# An antibody Fv against a BFD-like [2Fe-2S]-binding protein

Target, a BFD-like [2Fe-2S]-binding domain-containing protein from Planctomycetota: MKPDDNLCLCFHVSRRKVEQFIRVEQPRRASELSQCFGAGTGCGWCRPFLQRLFDSSQPDSESLPEPERYQSDRQDYRQQQSGER

Starting Fv: VH: QVQLRESGPGLVKPSQTLSLTCTVSGDSVSSEGIFWNWIRQRPGRGLEWIGYILSDGTTYYNPSLRSRIAISLETAKNQLSLRLSSVSAADTAIYYCARMITIDIGDDGSLIFDFWGQGTLVTVSS VL: DIQMTQSPSSLSASVGDRVTITCRASHNVNNELNWYQQKPGKAPKLLIYAASNLYSGVPSRFSGSGSRTDFTLTISSLQPEDFAAYYCQQHESPPLTFGQGTRLEIK

Here is the predicted structure of the unmutated complex.
Amino acid sequence: MKPDDNLCLCFHVSRRKVEQFIRVEQPRRASELSQCFGAGTGCGWCRPFLQRLFDSSQPDSESLPEPERYQSDRQDYRQQQSGER
Amino acid sequence: QVQLRESGPGLVKPSQTLSLTCTVSGDSVSSEGIFWNWIRQRPGRGLEWIGYILSDGTTYYNPSLRSRIAISLETAKNQLSLRLSSVSAADTAIYYCARMITIDIGDDGSLIFDFWGQGTLVTVSS
Amino acid sequence: DIQMTQSPSSLSASVGDRVTITCRASHNVNNELNWYQQKPGKAPKLLIYAASNLYSGVPSRFSGSGSRTDFTLTISSLQPEDFAAYYCQQHESPPLTFGQGTRLEIK
Repeated sequence: MKPDDNLCLCFHVSRRKVEQFIRVEQPRRASELSQCFGAGTGCGWCRPFLQRLFDSSQPDSESLPEPERYQSDRQDYRQQQSGER
Repeated sequence: QVQLRESGPGLVKPSQTLSLTCTVSGDSVSSEGIFWNWIRQRPGRGLEWIGYILSDGTTYYNPSLRSRIAISLETAKNQLSLRLSSVSAADTAIYYCARMITIDIGDDGSLIFDFWGQGTLVTVSS
Repeated sequence: DIQMTQSPSSLSASVGDRVTITCRASHNVNNELNWYQQKPGKAPKLLIYAASNLYSGVPSRFSGSGSRTDFTLTISSLQPEDFAAYYCQQHESPPLTFGQGTRLEIK
């Protein structure tokens, strides 16, 4: 996943926006990343990846899935959520 | 048709707290994916973004004003509010509330302010 | 914070003129830039979103161009109703910031 790729697909929040928010605002908890344009407050798919960037000493070096796989896995996640309801 | 309307006192004394309410009609402040914003315009100056609140209560405030701001939702009345503490003459401005949404661009999206209130003038004076 | 600088601060032009207003960002904002028009005593009104997309209901004489740090709003043939202030605004990074505005006066 490159900087311009969207990490939160619900709100179109790119990886670079999240990384910049972490660097500048220095949030105390991963849940505070929602202050960055609502990241993680939609379908919930991106929350584990937001946590991974938050926990990292070097977020720009974190290995995140490529966009095609990321979107495909999210689609499966969302279908699982709809199917239960 | 979405409408926003600011209300509150037009005159506030220095060191007091400025309190404004924005009443929303044609939409719900609890709607997902919507950012409810406060923006102000000081005399002879441009627009200054104050902050936003999401339906789950998540807020983000302009760092320049952050220590003095509180934005909240009153879902029962379909309103958002702004409190700005310790005001001075520099806080004299027209205050707007505004809805911010994502507009589609192909497979992506972009943020826009699509509806604004008419604005309310608040004067800070002795 | 990303600072947005508009040029010129004000200008006068005649009906029918081509008018160009520029906006420069202190940091890369990609295409995350909007243009708003504000008439005296009124709230701002969206013209252009994502640098170059014309908002619904906005006359086709308005256009936007640019990316990253340098952006332009163009009015191809100025009309009397275009007398207003114009603001660029970025949403790449909070806090959301506006340019200082450009005041357009019709001769």

The site combined helical residues (Arg16, Lys17, Gln20, Phe21, Val24, Glu25, Ser34, Gln35) with loop residues (Asn6, Cys10, Phe11, His12, Cys36, Phe37, Gly38, Thr41). Numbering runs sequentially along each chain. Binder residues are marked VH or VL, and unmarked residues are the target's.

All structures and binding outcomes here were computed, and none was measured.

## Phe11 and the helix around Lys17

Trial 1 combined VH G33Y with VL S93R. VH Gly33 had only grazed Phe11, and VL Ser93 had hydrogen-bonded to Gln20. Predicted binding was greatly improved, and this became the running best. VH Tyr33 lay against Cys10 and Phe11, VH Leu54 reached Phe11, and VL Glu92 bonded to Gln20. Because VL Arg93 sat near the like-charged Arg23, covering Phe11 seemed the likelier benefit, though neither substitution was tested alone.

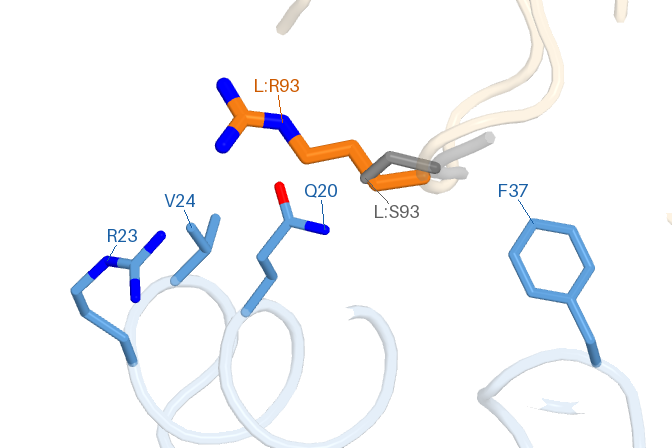
VL S93R beside Gln20, Arg23, Val24 and Phe37, with the old side chain gray, the new one orange and target residues blue. Each close-up shows one of several predicted models, with close polar atoms joined by dashes; the description keeps to bonds found in a majority of the models.

Trial 2 tested VL E32D/H91Y. VL Glu32 had formed salt bridges with Arg16 and Lys17, while VL His91 had brushed Lys17 and Phe37. Predicted affinity was lower. VL Asp32 kept both bridges and VL Tyr91 made a backbone hydrogen bond to Lys17, but VH Asp108 lost its bonds to Asn6 and His12. The larger ring may have disturbed the neighbouring CDR-H3.

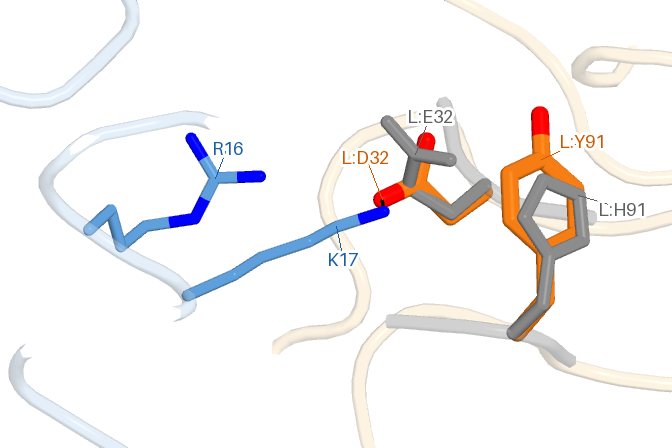
VL E32D/H91Y with Arg16 and Lys17.

## The VH aromatics and CDR-H2

Trial 3 introduced VH F35L/L54M/Y60F/G109L. VH Phe35 had rested on Phe11, Phe37 and Gly38, VH Leu54 on Phe11, and VH Gly109 lightly on His12. VH Tyr60 had lain against Phe21, Glu25 and Gln35, hydrogen-bonding to Glu25. The modelled interface deteriorated sharply, leaving no reliable placement. Losing a ring at VH 35 and a hydroxyl at VH 60 were both plausible causes.

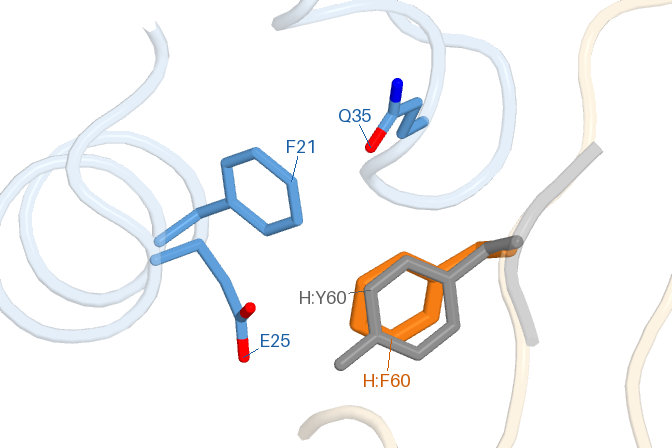
VH Y60F with Phe21, Glu25 and Gln35.

In trial 4, VH Y52I/L54F replaced a tyrosine that had contacted Phe37 and bonded to the backbone of Gln35 and Phe37, and a leucine that had met Phe11. By the model, this variant was far less likely to bind, and its position was uncertain. Isoleucine has no hydroxyl for those bonds, which may have mattered.

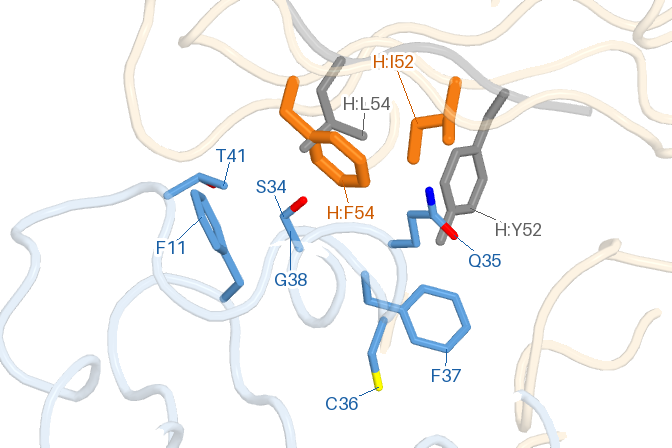
VH Y52I/L54F with Phe11, Gln35, Phe37 and nearby target residues.

Trial 5 paired VH F35Y, in the ring touching Phe11, Phe37 and Gly38, with VH D108N, in the acid bonded to Asn6 and His12. Predicted binding was greatly reduced. VH Tyr35 kept both aromatic contacts and bonded to the Phe37 backbone, while VH Asn108 held only Asn6. These modest changes did not explain so large a drop.

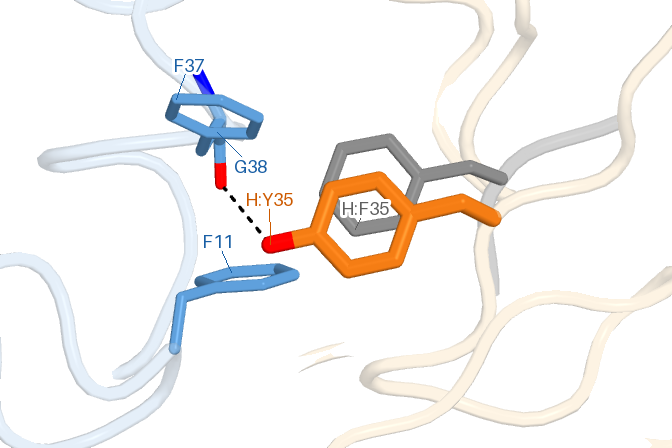
VH F35Y with Phe11, Phe37 and Gly38.

Trial 6 made VH Y33D/Y52I/Y60W/D107I. The three tyrosines had respectively covered Cys10 and Phe11, bonded to the target backbone, and held Glu25. VH Asp107 had skimmed His12. Predicted affinity was much lower, with no dependable arrangement of the complex. Putting a charge against Phe11 while removing two bonding hydroxyls was probably costly.

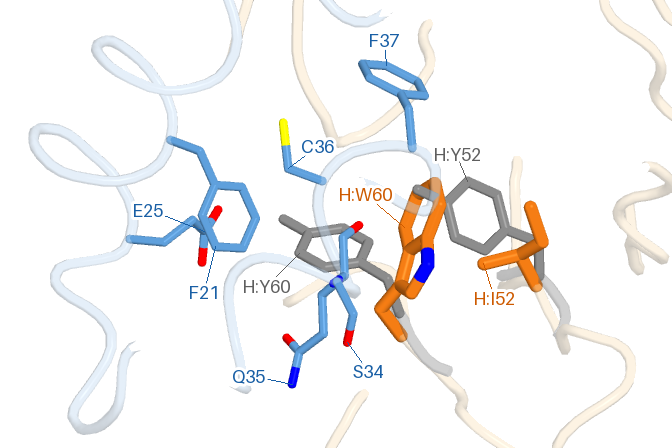
VH Y52I/Y60W laid onto the earlier design's pose, with Phe21, Glu25, Gln35 and Phe37.

Trial 7, VH Y52F/Y60E, altered just the tyrosines bonded to the Gln35 and Phe37 backbone and to Glu25. The modelled interface deteriorated badly, and the Fv could not be placed with confidence. Phenylalanine lacks the hydroxyl, and glutamate would be expected to repel Glu25, so either could have been responsible.

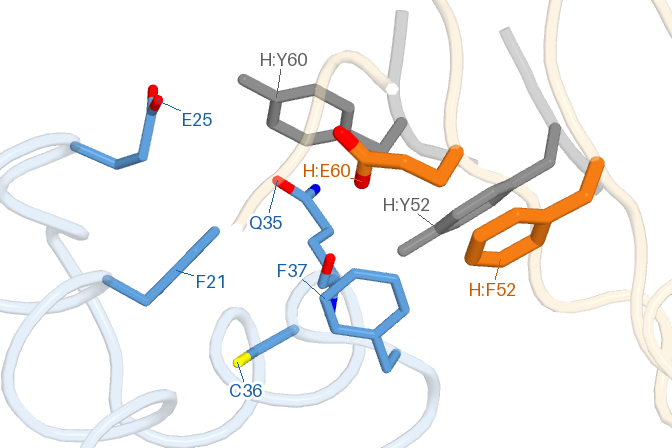
VH Y52F/Y60E with Phe21, Glu25, Gln35, Cys36 and Phe37.

Trial 8 tried VH L54V/Y60W/D107A/L111I. The leucines had touched Phe11 and Phe37 respectively, the tyrosine had bonded to Glu25, and the aspartate had grazed His12. Predicted binding fell steeply, and no trustworthy pose emerged. Valine and isoleucine branch closer to the backbone than leucine and may have fitted poorly, while tryptophan removed the hydroxyl.

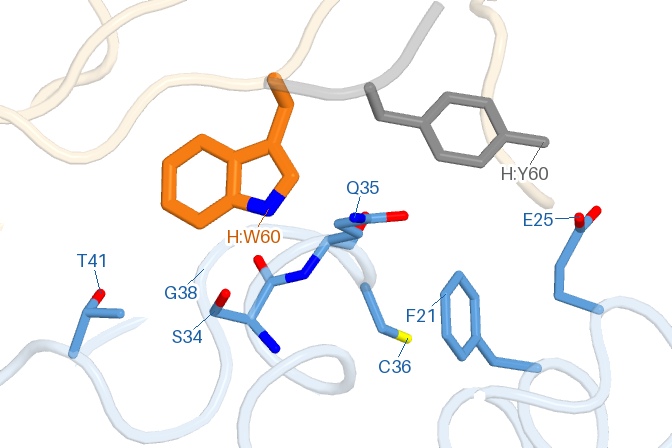
VH Y60W with Phe21, Glu25, Gln35 and nearby target residues.

## CDR-H3 and the His12 loop

Trial 9 applied VH T58S/T59I/D107E/G109L. VH Thr58 had rested on Ser34 and Gln35, while VH Thr59 had marginal contact with Gln35, and VH Asp107 and VH Gly109 with His12. The model rated the variant far less likely to bind. VH Ser58 bonded to Ser34 and VH Leu109 engaged His12, but three contacts vanished: VH Thr102 with His12, VH Asp108 with Asn6, and VL Glu32 with Arg16. The leucine may have displaced its neighbours.

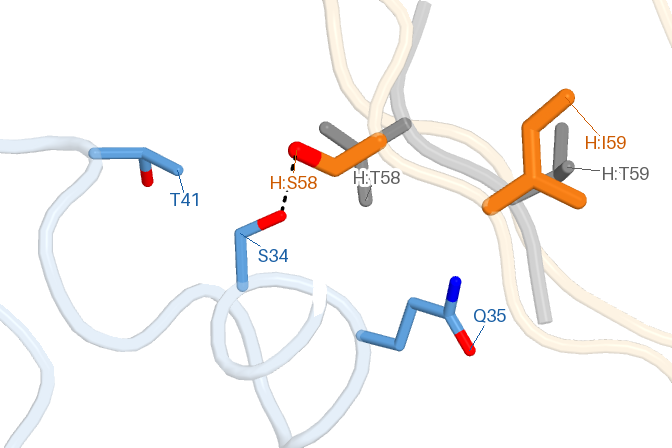
VH T58S/T59I with Ser34, Gln35 and Thr41.

Trial 10 joined VH Y52Q/T102Y/D108S to VL E92Q. VH Tyr52 had bonded to the target backbone, VH Thr102 had touched His12, and VH Asp108 had held Asn6 and His12. VL Glu92 had paired with Arg16 and bonded to Gln20. Predicted affinity dropped heavily, and the binding geometry was unresolved. Several polar anchors had changed together, so none could be singled out.

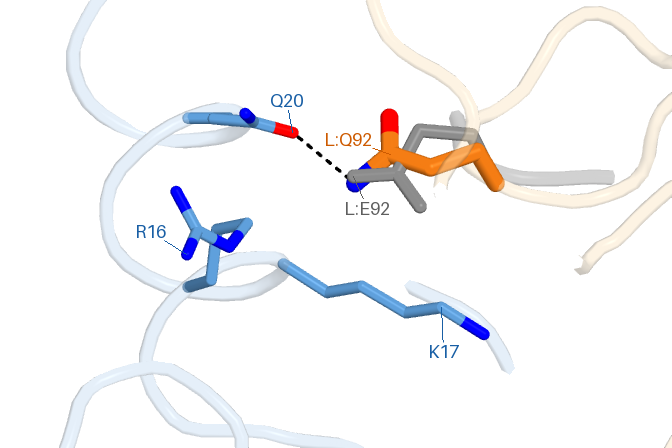
VL E92Q with Arg16, Lys17 and Gln20.

Trial 11, VH F35V/D108Q, returned to the ring on Phe11, Phe37 and Gly38 and the acid on Asn6 and His12. The modelled interface was much poorer. VH Val35 scarcely reached Phe11, and VH Gln108 only brushed Asp4, Asn6 and His12. Valine was probably too small to replace the ring, and glutamine did not reproduce the hydrogen bonds.

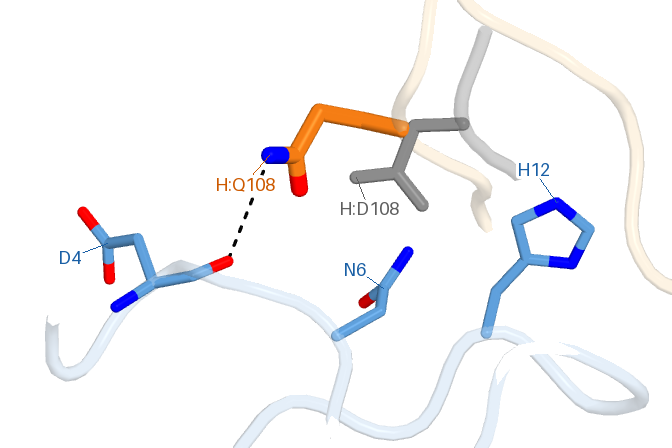
VH D108Q with Asp4, Asn6 and His12.

## CDR-L1 and Arg16

Trial 12 combined VH D56S with VL N30H. VH Asp56 had grazed Thr41, and VL Asn30 had leaned on Arg16. Predicted binding was improved, making this the running best. VL His30 kept that contact and added a hydrogen bond to Arg16. VH Ser56 remained peripheral, though nearby VH Thr58 gained a bond to Ser34. Either new bond could have helped.

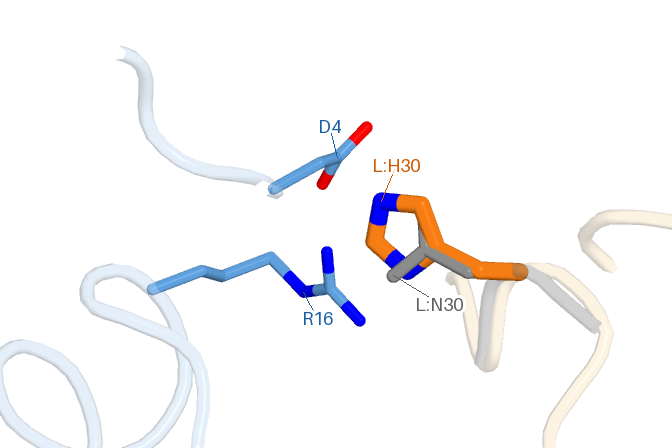
VL N30H with Asp4 and Arg16.

Trial 13 made VH T102H/G109S and VL E32D/P95Y. VH Thr102 had contacted His12, VH Gly109 had skimmed it, VL Glu32 had paired with Lys17, and VL Pro95 had no lasting contact. Predicted affinity was higher, and all four were carried forward. VH His102 lay against Phe11 and His12 and bonded to the Phe11 backbone, VH Ser109 met His12, and VL Asp32 bridged Arg16 and Lys17. VL Tyr95 stayed clear of the target.

Elsewhere, VL Arg93 gained Gln20 and VL Pro94 gained Cys36, while VH Tyr52 and VH Thr58 lost some contacts. Fuller coverage of Phe11 and His12 was a plausible benefit. VL E32D had also appeared in trial 2, so it did not ensure a gain.

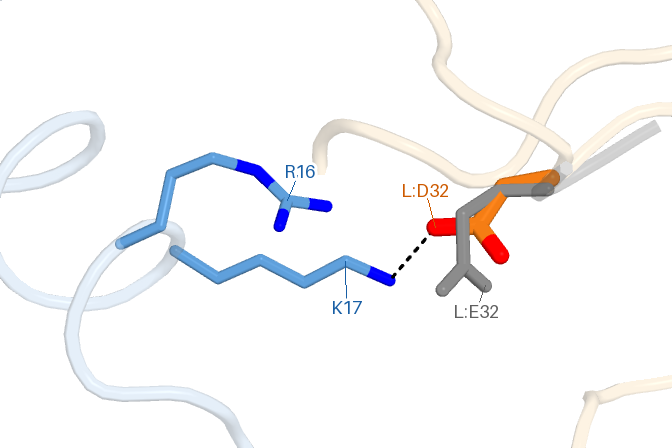
VL E32D with Arg16 and Lys17.

## CDR-L3, Gln20 and Phe37

Trial 14 tested VH H102F with VL D32E/R93S/P94A. VH His102 had bonded to the Phe11 backbone, VL Asp32 had bridged Arg16 and Lys17, VL Arg93 had held Gln20, and VL Pro94 had touched Phe21, Cys36 and Phe37. Predicted binding was reduced. The salt bridges survived, but VH Phe102 kept only nonpolar contacts, VL Ala94 missed Cys36, and neither VL Ser93 nor VL Glu92 bonded to Gln20. The lost hydrogen bonds probably contributed.

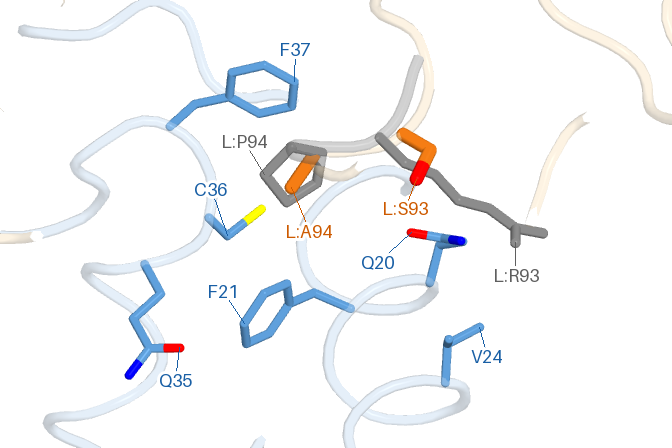
VL R93S/P94A with Gln20, Phe21, Cys36 and Phe37.

Trial 15 introduced VH F35N/S109M/L111R and VL R93I. VH Phe35 had rested on Phe11 and Phe37, VH Ser109 on His12, and VH Leu111 on Phe37, while VL Arg93 had bonded to Gln20. By the model, binding became far less likely, with no credible docked structure. Polar and charged groups were probably poor partners for the target's phenylalanines.

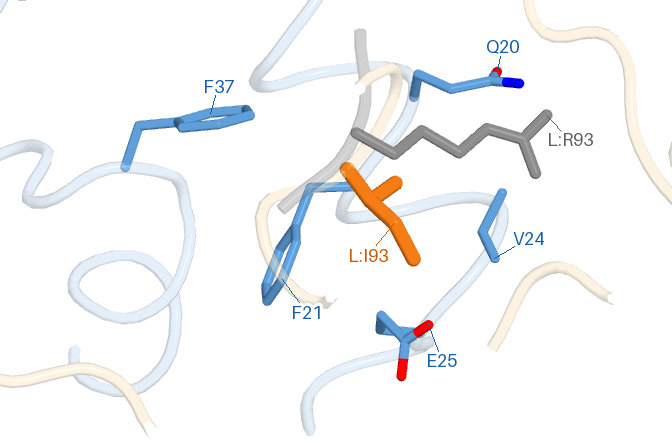
VL R93I with Gln20, Phe21, Val24, Glu25 and Phe37.

Trial 16 applied VH S56R/T58S and VL E92P/R93Y. VH Ser56 had brushed Thr41, VH Thr58 had met Ser34, VL Glu92 had paired with Arg16, and both VL residues had bonded to Gln20. The modelled interface deteriorated severely. The Fv shifted, and although VH Tyr52 regained packing against Phe37, the four new residues made faint or no contact. Proline may have distorted CDR-L3 as well as removing its salt bridge.

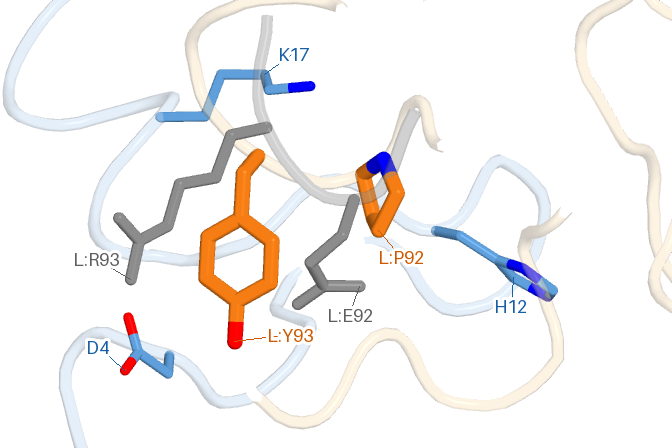
VL E92P/R93Y with Asp4, His12 and Lys17, the old binder laid onto the new pose.

Trial 17 paired VH D108F with VL P94S. VH Asp108 had bonded to Asn6, and VL Pro94 had nestled against Phe21, Cys36 and Phe37. Predicted affinity was lower. VH Phe108 found no stable partner, and VL Ser94 retained only Phe37. The missing hydrogen bond and the smaller nonpolar contact could each have counted.

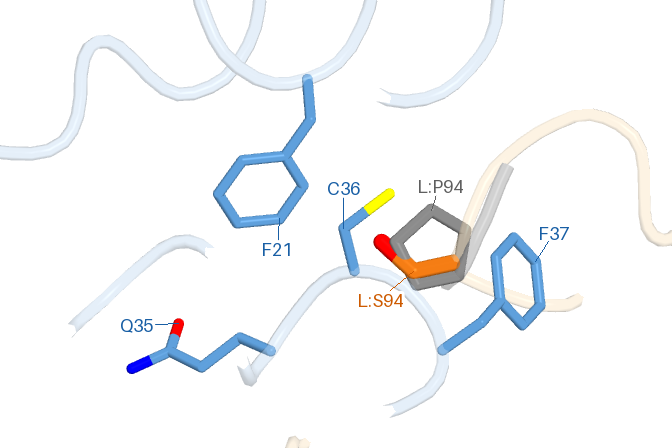
VL P94S with Phe21, Gln35, Cys36 and Phe37.

## The whole interface

The overall best design came from trial 13 and carried VH G33Y/D56S/T102H/G109S and VL N30H/E32D/S93R/P95Y. Its interface was confidently modelled, and its predicted binding was far better than that of the starting Fv.

Final Fv: VH: QVQLRESGPGLVKPSQTLSLTCTVSGDSVSSEYIFWNWIRQRPGRGLEWIGYILSSGTTYYNPSLRSRIAISLETAKNQLSLRLSSVSAADTAIYYCARMIHIDIGDDSSLIFDFWGQGTLVTVSS VL: DIQMTQSPSSLSASVGDRVTITCRASHNVHNDLNWYQQKPGKAPKLLIYAASNLYSGVPSRFSGSGSRTDFTLTISSLQPEDFAAYYCQQHERPYLTFGQGTRLEIK

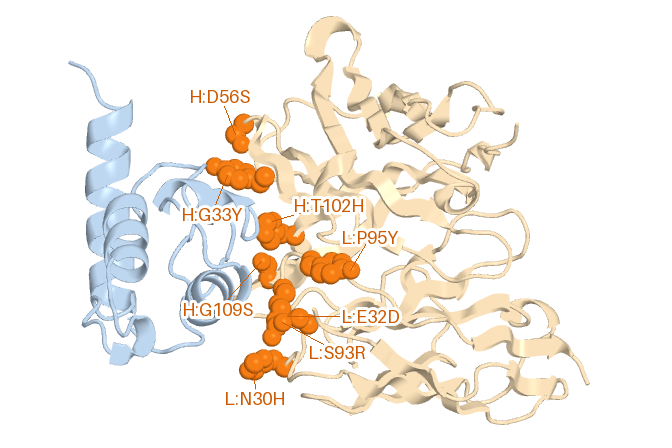
The final complex, with the target pale blue, the binder pale orange and side chains that differ from the start as orange spheres.

No substitution was tested alone, so these preferences are inferences. The predictions favored aromatic and nonpolar cover for the target's two loop phenylalanines: VH Tyr33, VH Phe35 and VH Leu54 on Phe11, and VH Phe35, VH Leu111, VL Pro94 and VL Leu96 on Phe37. They favored tyrosine at VH 52 and VH 60, bonding to the target backbone and Glu25. Near Asn6, Phe11 and His12, they favored polar groups: VH His102, VH Asp108 and a small VH Ser109. Along the basic helix, they favored acids at VL 32 and VL 92, with VL His30 on Arg16 and VL Arg93 on Gln20.

They disfavored replacing VH Phe35, VH Tyr52, VH Tyr60 or VH Asp108, even conservatively. Variants with a bulky side chain at VH 109, a smaller one at VL 94, or a new charge against Phe11 or Phe37 were also all predicted to bind less well.